The target was the Bet v I/Major latex protein domain-containing protein from Pentapetalae.

Target sequence: MIMGALTFTEELIIPVAAGKLFKAVSFDSNNLFPKLIPEIYRRIEIIEGDGGPGSIKKAEFSNRTNMAGNQVKCIKNRIDELDAENFSYKYSLIEGDGVMDKIEKITYEVKFETTPDGGSKNKMTSTYYTKGDFALTEQEIKEGKEKALGMYKVVEGYLLQNPDAYA

Starting minibinder sequence: RYRRRFTVEADPAISAETISKVIMAAARTNDALREAFKKGRKVKFRMRYTEGGKEKEEIVISKDLKDLEPKIKEDTKNARFEIEFELN

The two are predicted to dock like this:
């Protein structure tokens, strides 16, 4: 087995408190994402565990395509770490329709740091662990990174309009 | 401020050509970068890599990713390669 690792790191300044973002994205995503973005997330549920490390979340999609362009019905993520003290959330993609043919796994790390003005700096890191020598298409790379960024923008807007949420 | 960094670490059997294609694909699909190029903006790219055990850095200012591709292909022969850019 030949494995490679491709790591992407992205940082954004967001005018929302780090604790609120962390709670919205890590603890309450099951409820929040289908509510805010029903055209993408049909349902998210914890199918194993209590929501802490070792738990498995299953996300069912309304409209998503895989790396080959075929419809993706669902994925499963394992929660690897939930650090409420440091606002850090780590998880791994472990199952997905047609995703695992080229990819051993994808790991994600999201960390929120409080900025002096009361907002947050969001650091998002993803690492693709590959099976042998392959070439990811532009569509495959775009799906995970740019859709996640779009999701954060929607969550930001919601939290700005609902200042008491996750207080 | 928007910042993206690409780090590639790979088994020696993965070709530099494949690594280069992946890095270029990631850069081409960045929506913020694409919009900057559509507006005719020049973007500063900072490329970091290791050559012969030494850390190296190159800066390229361009409005077209094609200016980067030859350097990426040359530099990915090393074990580690990073591209960083920042947009307002």
């Amino acid at each position: 087995m030949i494995m490679g690792a491709l790591t992407f790191t992205e940082e954004l300044i967001i005018p929302v408190a780090a604790g609120k973002l962390f709670k919205a994205v890590s603890f309450d995503s099951n409820n929040l994402f289908p509510k805010l973005i029903p055209e993408i997330y049909r349902r998210i549920e914890i199918i194993e565990g209590d929501g802490g490390p070792g738990s498995i979340k299953k996300a069912e999609f309304s409209n998503r395509t895989n790396m080959a362009g075929n419809q993706v019905k669902c994925i499963k993520n394992r929660i690897d770490e939930l650090d409420a003290e440091n606002f850090s959330y780590k998880y791994s993609l472990i199952e997905g329709d047609g995703v695992m043919d080229k990819i051993e796994k994808i790991t994600y790390e999201v960390k929120f740091e409080t900025t002096p003005d009361g907002g947050s700096k969001n650091k998002m890191t993803s690492t693709y662990y590959t099976k042998g020598d392959f070439a990811l298409t532009e569509q495959e790379i775009k799906e995970g990174k740019e859709k996640a960024l779009g999701m954060y923008k929607v969550v930001e807007g919601y939290l700005l309009q609902n200042p008491d949420a996750y207080a | 401020r928007y910042r993206r960094r690409f780090t590639v670490e790979a088994d020696p059997a993965i070709s530099a050509e494949t690594i280069s294609k992946v890095i270029m694909a990631a850069a081409r699909t960045n929506d913020a970068l694409r919009e900057a190029f559509k507006k005719g903006r020049k973007v500063k790219f900072r490329m970091r890599y290791t050559e012969g055990g030494k850390e190296k850095e190159e800066i390229v200012i361009s409005k077209d990713l094609k200016d980067l591709e030859p350097k990426i292909k040359e530099d990915t022969k090393n074990a580690r390669f990073e591209i960083e850019f920042e947009l307002n």

Every structure and outcome here came from computer prediction, and none was confirmed by experiment.

We began with Ser15Met + Ala26Ile + Asp31Pro, which was predicted to bind worse than the starting design, our initial reference. Binder Ala26 had rested against target Phe8, Ser15 had grazed target Asp133, and Asp31 had sat near the like charge of target Glu146. The variant had no reliable placement. Isoleucine may have crowded Phe8, or proline disturbed the second helix, but we could not separate their effects.

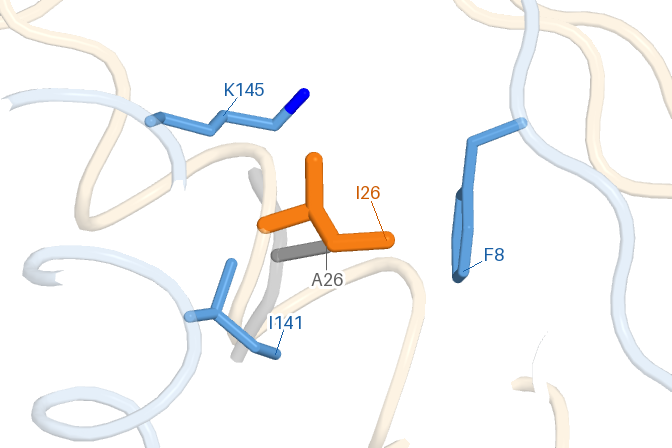
Ala26Ile is shown near target Phe8, Ile141 and Lys145, with the old side chain gray, the new one orange and target residues blue. Throughout, dashed lines are the polar contacts of just the one model drawn; the text goes by what most predictions agree on, which may be fewer bonds.

Arg4Lys + Phe6Ser + Asp31Leu was also predicted to diminish binding. On the binder's first strand, Arg4 had formed salt bridges with target Glu10 and Glu146, while Phe6 lay against target Phe8. The new contacts could not be trusted. Lysine preserved the charge, whereas serine gave up an aromatic ring, making position 6 a plausible suspect.

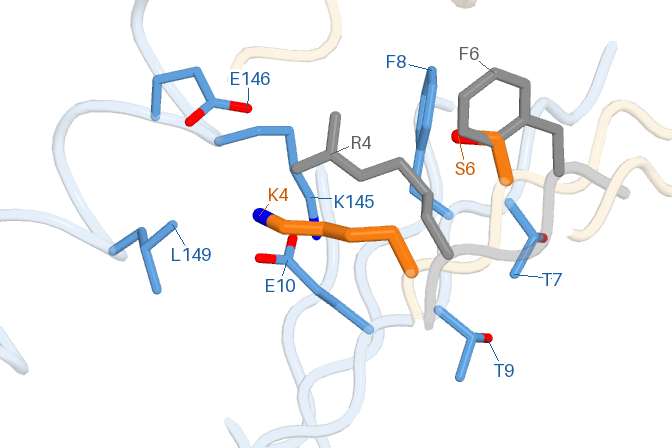
Arg4Lys + Phe6Ser is overlaid on the earlier pose, near target Phe8, Glu10 and Glu146.

With Val8Ile + Thr29Val + Met47Leu, the design was predicted to bind better, and it became the reference. Binder Val8 had touched target Leu6; the longer isoleucine met target Phe8. In the first helix, Val29 kept threonine's contacts with target Glu138 and Lys142, while position 47 stayed off the interface. More hydrophobic packing may have helped, although no substitution was tested alone.

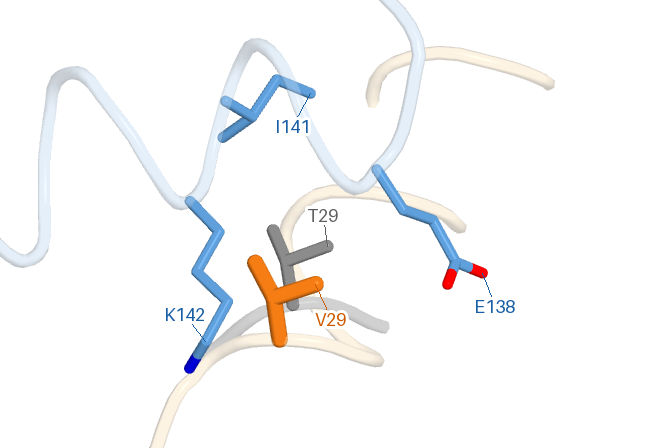
Thr29Val is shown beside target Glu138, Ile141 and Lys142.

Next came Thr18Phe, predicted to bind far worse. Binder Thr18, in the first helix, had hydrogen-bonded to target Asp133 and nestled against target Ala135. With phenylalanine, no convincing complex emerged. The ring lacked threonine's hydroxyl and was probably too bulky for this spot beside a target loop.

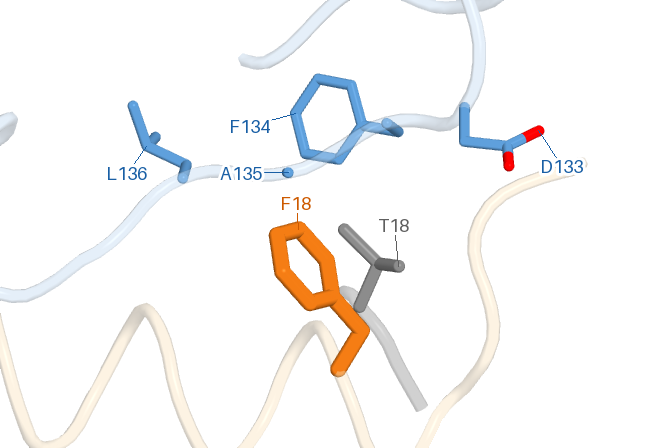
Thr18Phe is shown beside target Asp133, Phe134 and Ala135.

Tyr2Arg + Ala13Ser + Arg28Pro was predicted to boost binding, so we carried all three forward. Binder Tyr2 had touched target Ile13, Ile14 and Glu156, and Arg28 had made a salt bridge with target Glu138. Neither replacement kept a steady contact, and Ser13 only brushed target Gly4. The binder shifted, giving up hydrogen bonds to target Asp133, while its Arg4 reached target Ile13 and its Asp11 engaged target Gly4 and the Ala5 backbone. The benefit may therefore have come from the new overall fit.

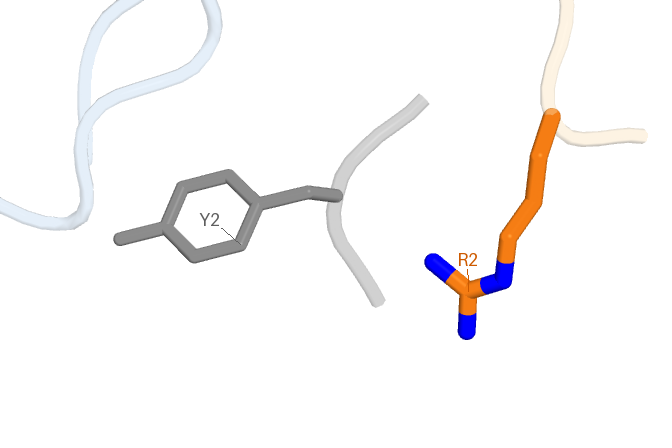
Tyr2Arg is shown with the old binder overlaid on the new pose and no target residue close enough to draw.

For Thr7Asn + Ala10Phe + Lys21Trp, the prediction was much worse binding, with no dependable pose. Binder Thr7 had paired backbones with target Thr9, and Ala10 had skimmed target Ala5 and Leu6. Binder Lys21 had lain against target Phe134 and Glu138, hydrogen-bonding to the Leu136 backbone. Asparagine suits strands less well than threonine, and either new ring could have been hard to accommodate.

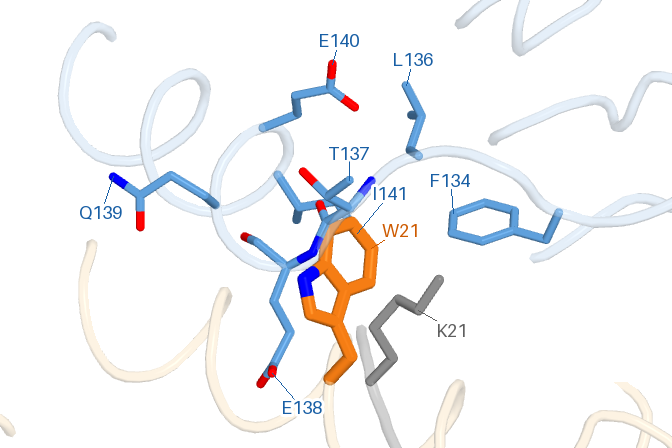
Lys21Trp is overlaid on the earlier pose, near target Phe134, Leu136 and Glu138.

Lys21Glu + Val22Met + Asp31Ser was likewise predicted to diminish binding sharply. Binder Val22 had fitted among target Leu6, Phe8 and Phe134, and Asp31 had formed a salt bridge with target Lys153. The variant's position was uncertain. Glutamate at 21 could not donate lysine's hydrogen bond and may have repelled target Glu138, while methionine may have overfilled valine's space.

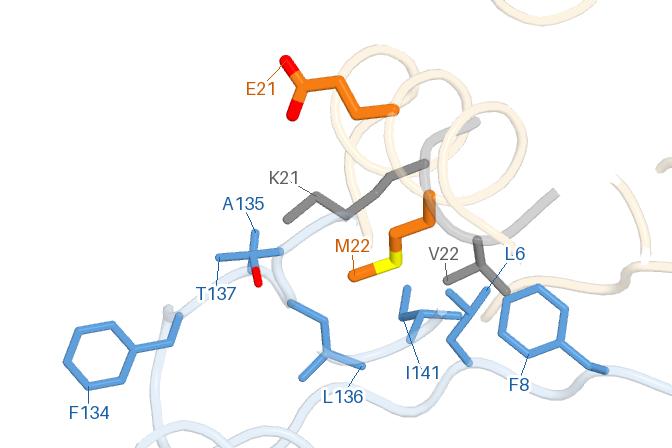
Lys21Glu + Val22Met is shown near target Leu6, Phe8, Phe134 and Leu136.

We then tried Arg1Ser + Ala16Tyr + Leu87Lys, which was predicted to bind much worse. None of these positions held a steady target contact before or after. Elsewhere, binder Arg4, Lys21 and Asp31 lost their packing against target Ile13, Phe134 and Lys153, respectively, while Val29 gained target Lys142. Any effect seemed indirect, and the contacts did not reveal its source.

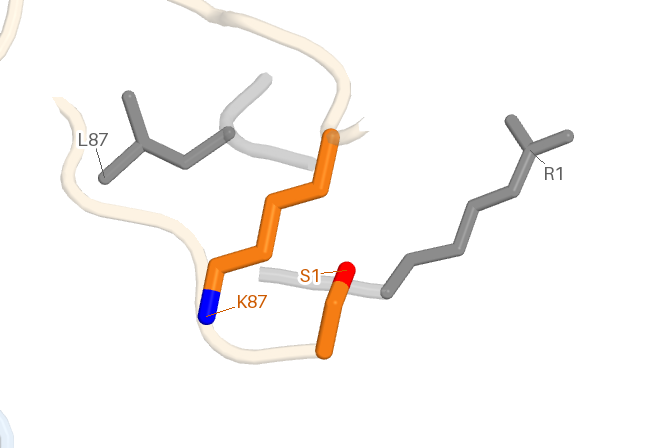
Arg1Ser + Leu87Lys is shown with no target residue close enough to draw.

Phe6Lys + Ile8Phe + Val29Tyr brought a large predicted decline in binding and no credible placement. Binder Phe6 had covered target Phe8 and Glu10, Ile8 had met target Leu6 and Phe8, and Val29 had leaned on target Lys145, Glu146 and Leu149. Putting a charge at one hydrophobic site and large rings at the others could have spoiled the fit in several ways.

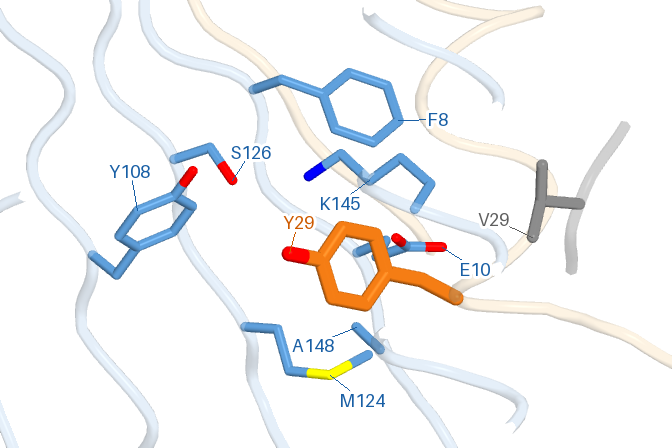
Val29Tyr is overlaid on the earlier pose, near target Phe8, Glu10 and Lys145.

Phe6Gln, on its own, was predicted to bind far worse. The binder's ring had lain across target Phe8 and Glu10, and with glutamine the complex could no longer be modelled with confidence. This isolated position 6, suggesting that a flexible polar side chain could not replace a broad aromatic surface there.

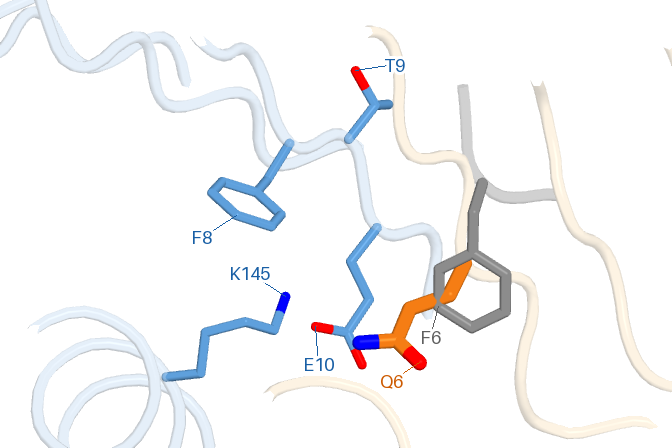
Phe6Gln is shown beside target Phe8, Thr9 and Glu10.

Arg4Leu + Thr7Pro + Ala26Met was predicted to diminish binding greatly, and its pose was unresolved. Binder Arg4 had touched target Ile13, and Ala26 had tucked against target Phe8 and Lys145. Proline lacks a backbone amide hydrogen, so it probably disrupted the pairing of binder position 7 with target Thr9. Methionine may also have been too large, as we suspected of isoleucine at 26.

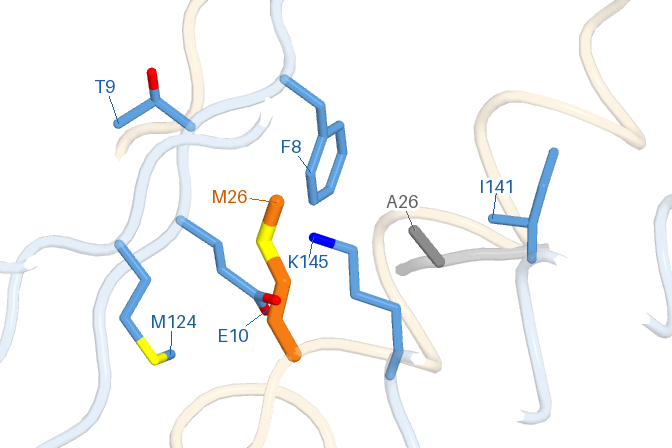
Ala26Met is overlaid on the earlier pose, near target Phe8, Ile141 and Lys145.

Arg1Ser alone was predicted to bind better and became the new reference. Neither side chain at the binder's amino terminus made steady contact with the target, so the contacts did not explain the gain. The result did suggest that the earlier decline involving Arg1Ser arose from Ala16Tyr, Leu87Lys or the combination.

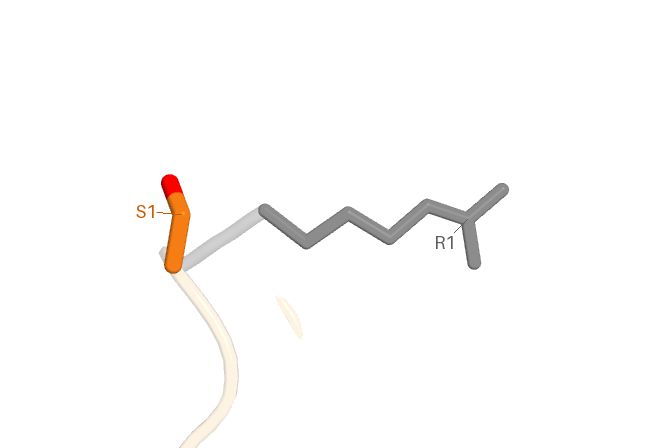
Arg1Ser is shown with the old binder overlaid on the new pose and no target residue close enough to draw.

The design with Arg2Met + Phe6Leu + Pro28Arg was predicted to bind far worse. Binder Met2 just reached target Ile13, and Leu6 merely grazed target Thr9, where phenylalanine had covered Phe8 and Glu10. Arg28 restored its salt bridge with target Glu138, and hydrogen bonds to target Asp133 returned as the binder moved. However, binder Arg4, Arg5 and Ile8 lost target Ile13, Glu11 and Leu6, respectively. The recovered polar contacts apparently could not compensate for those losses along the strand.

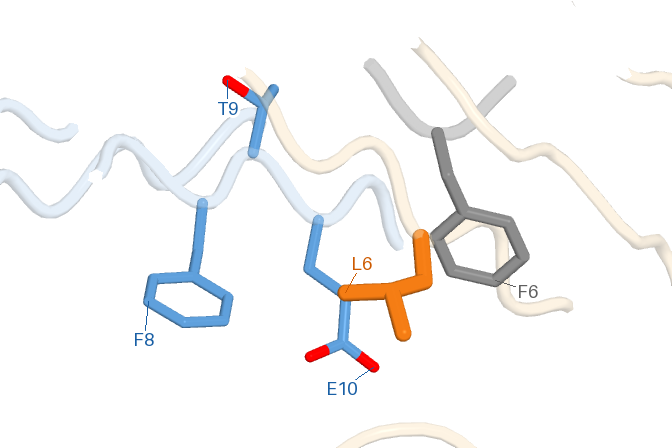
Phe6Leu is shown beside target Phe8, Thr9 and Glu10.

With Ala25Gln, predicted binding was again much worse. Binder Ala25 had sat on the first helix against target Glu138 and Ile141, and the variant found no trustworthy pose. A methyl group probably let the two helices approach closely, leaving little room for glutamine.

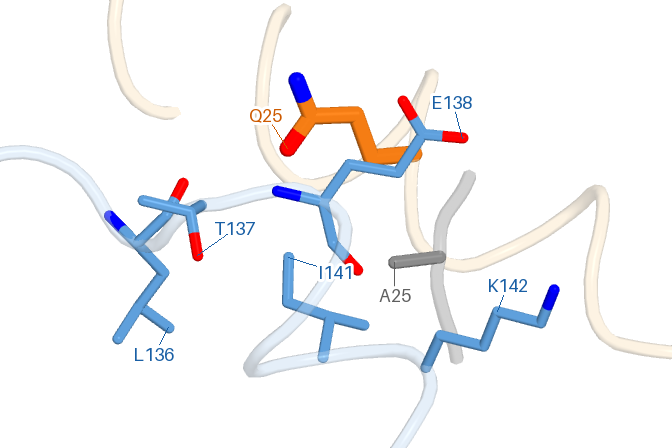
Ala25Gln is shown beside target Glu138, Ile141 and Lys142.

Phe6Leu + Asp11Ser + Asp31Val was predicted to diminish binding. Binder Ser11 kept aspartate's hydrogen bonds to target Ala5 but lost target Gly4, and Val31 retained the contact with target Leu149. Leu6 again failed to cover target Phe8. Hydrogen bonds to target Asp133 reappeared, while binder Ile8 and Ala10 lost target Leu6, and Arg5 lost target Glu11. The similar changes in both designs containing Phe6Leu hinted that the ring helped position the strand.

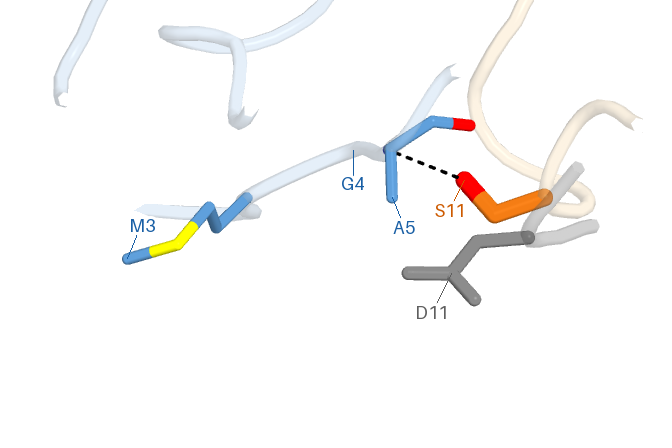
Asp11Ser is shown beside target Met3, Gly4 and Ala5.

The best design overall therefore carried Arg1Ser + Tyr2Arg + Val8Ile + Ala13Ser + Arg28Pro + Thr29Val + Met47Leu. It was predicted to bind far better than the starting design, with a confidently modelled interface.

Final sequence: SRRRRFTIEADPSISAETISKVIMAAAPVNDALREAFKKGRKVKFRLRYTEGGKEKEEIVISKDLKDLEPKIKEDTKNARFEIEFELN

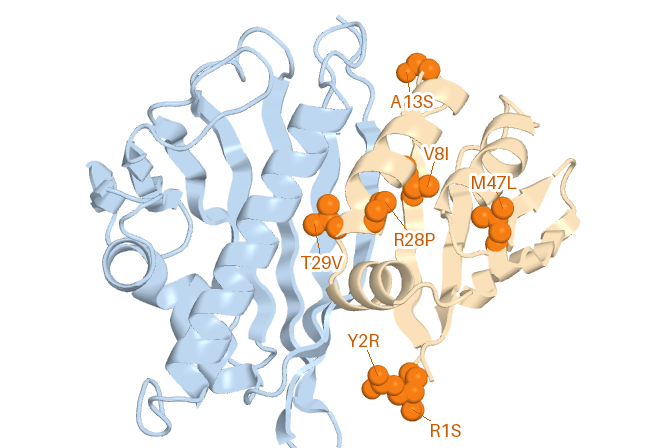
The final complex is shown with the target pale blue, the binder pale orange and side chains differing from the start as orange spheres.

So what did this target want? The predictions favored a binder strand running along its first strand, with binder Thr7, Glu9 and Asp11 pairing backbones with target Thr9, Thr7 and Ala5. Along that strand, they favored aromatic Phe6 over target Phe8, and aliphatic Ile8 and Ala10 against target Leu6.

In the binder's first helix, they favored compact side chains: Thr18 against target Phe134, Val22 among target Leu6, Phe8 and Phe134, Ala25 against target Ile141, Ala26 against target Phe8, and Val29 against target Leu149. Binder Lys21 added a long hydrogen-bond donor that reached the target's Leu136 backbone.

Single substitutions argued most clearly against glutamine at binder positions 6 and 25 and phenylalanine at 18. Combined substitutions suggested, less firmly, avoiding proline in the paired strand, negative charge at 21 and extra bulk at 22, 26 or 29. Polar contacts with target Asp133 and the Arg28 salt bridge appeared dispensable; the predictions favored keeping the strand paired and the helix closely packed.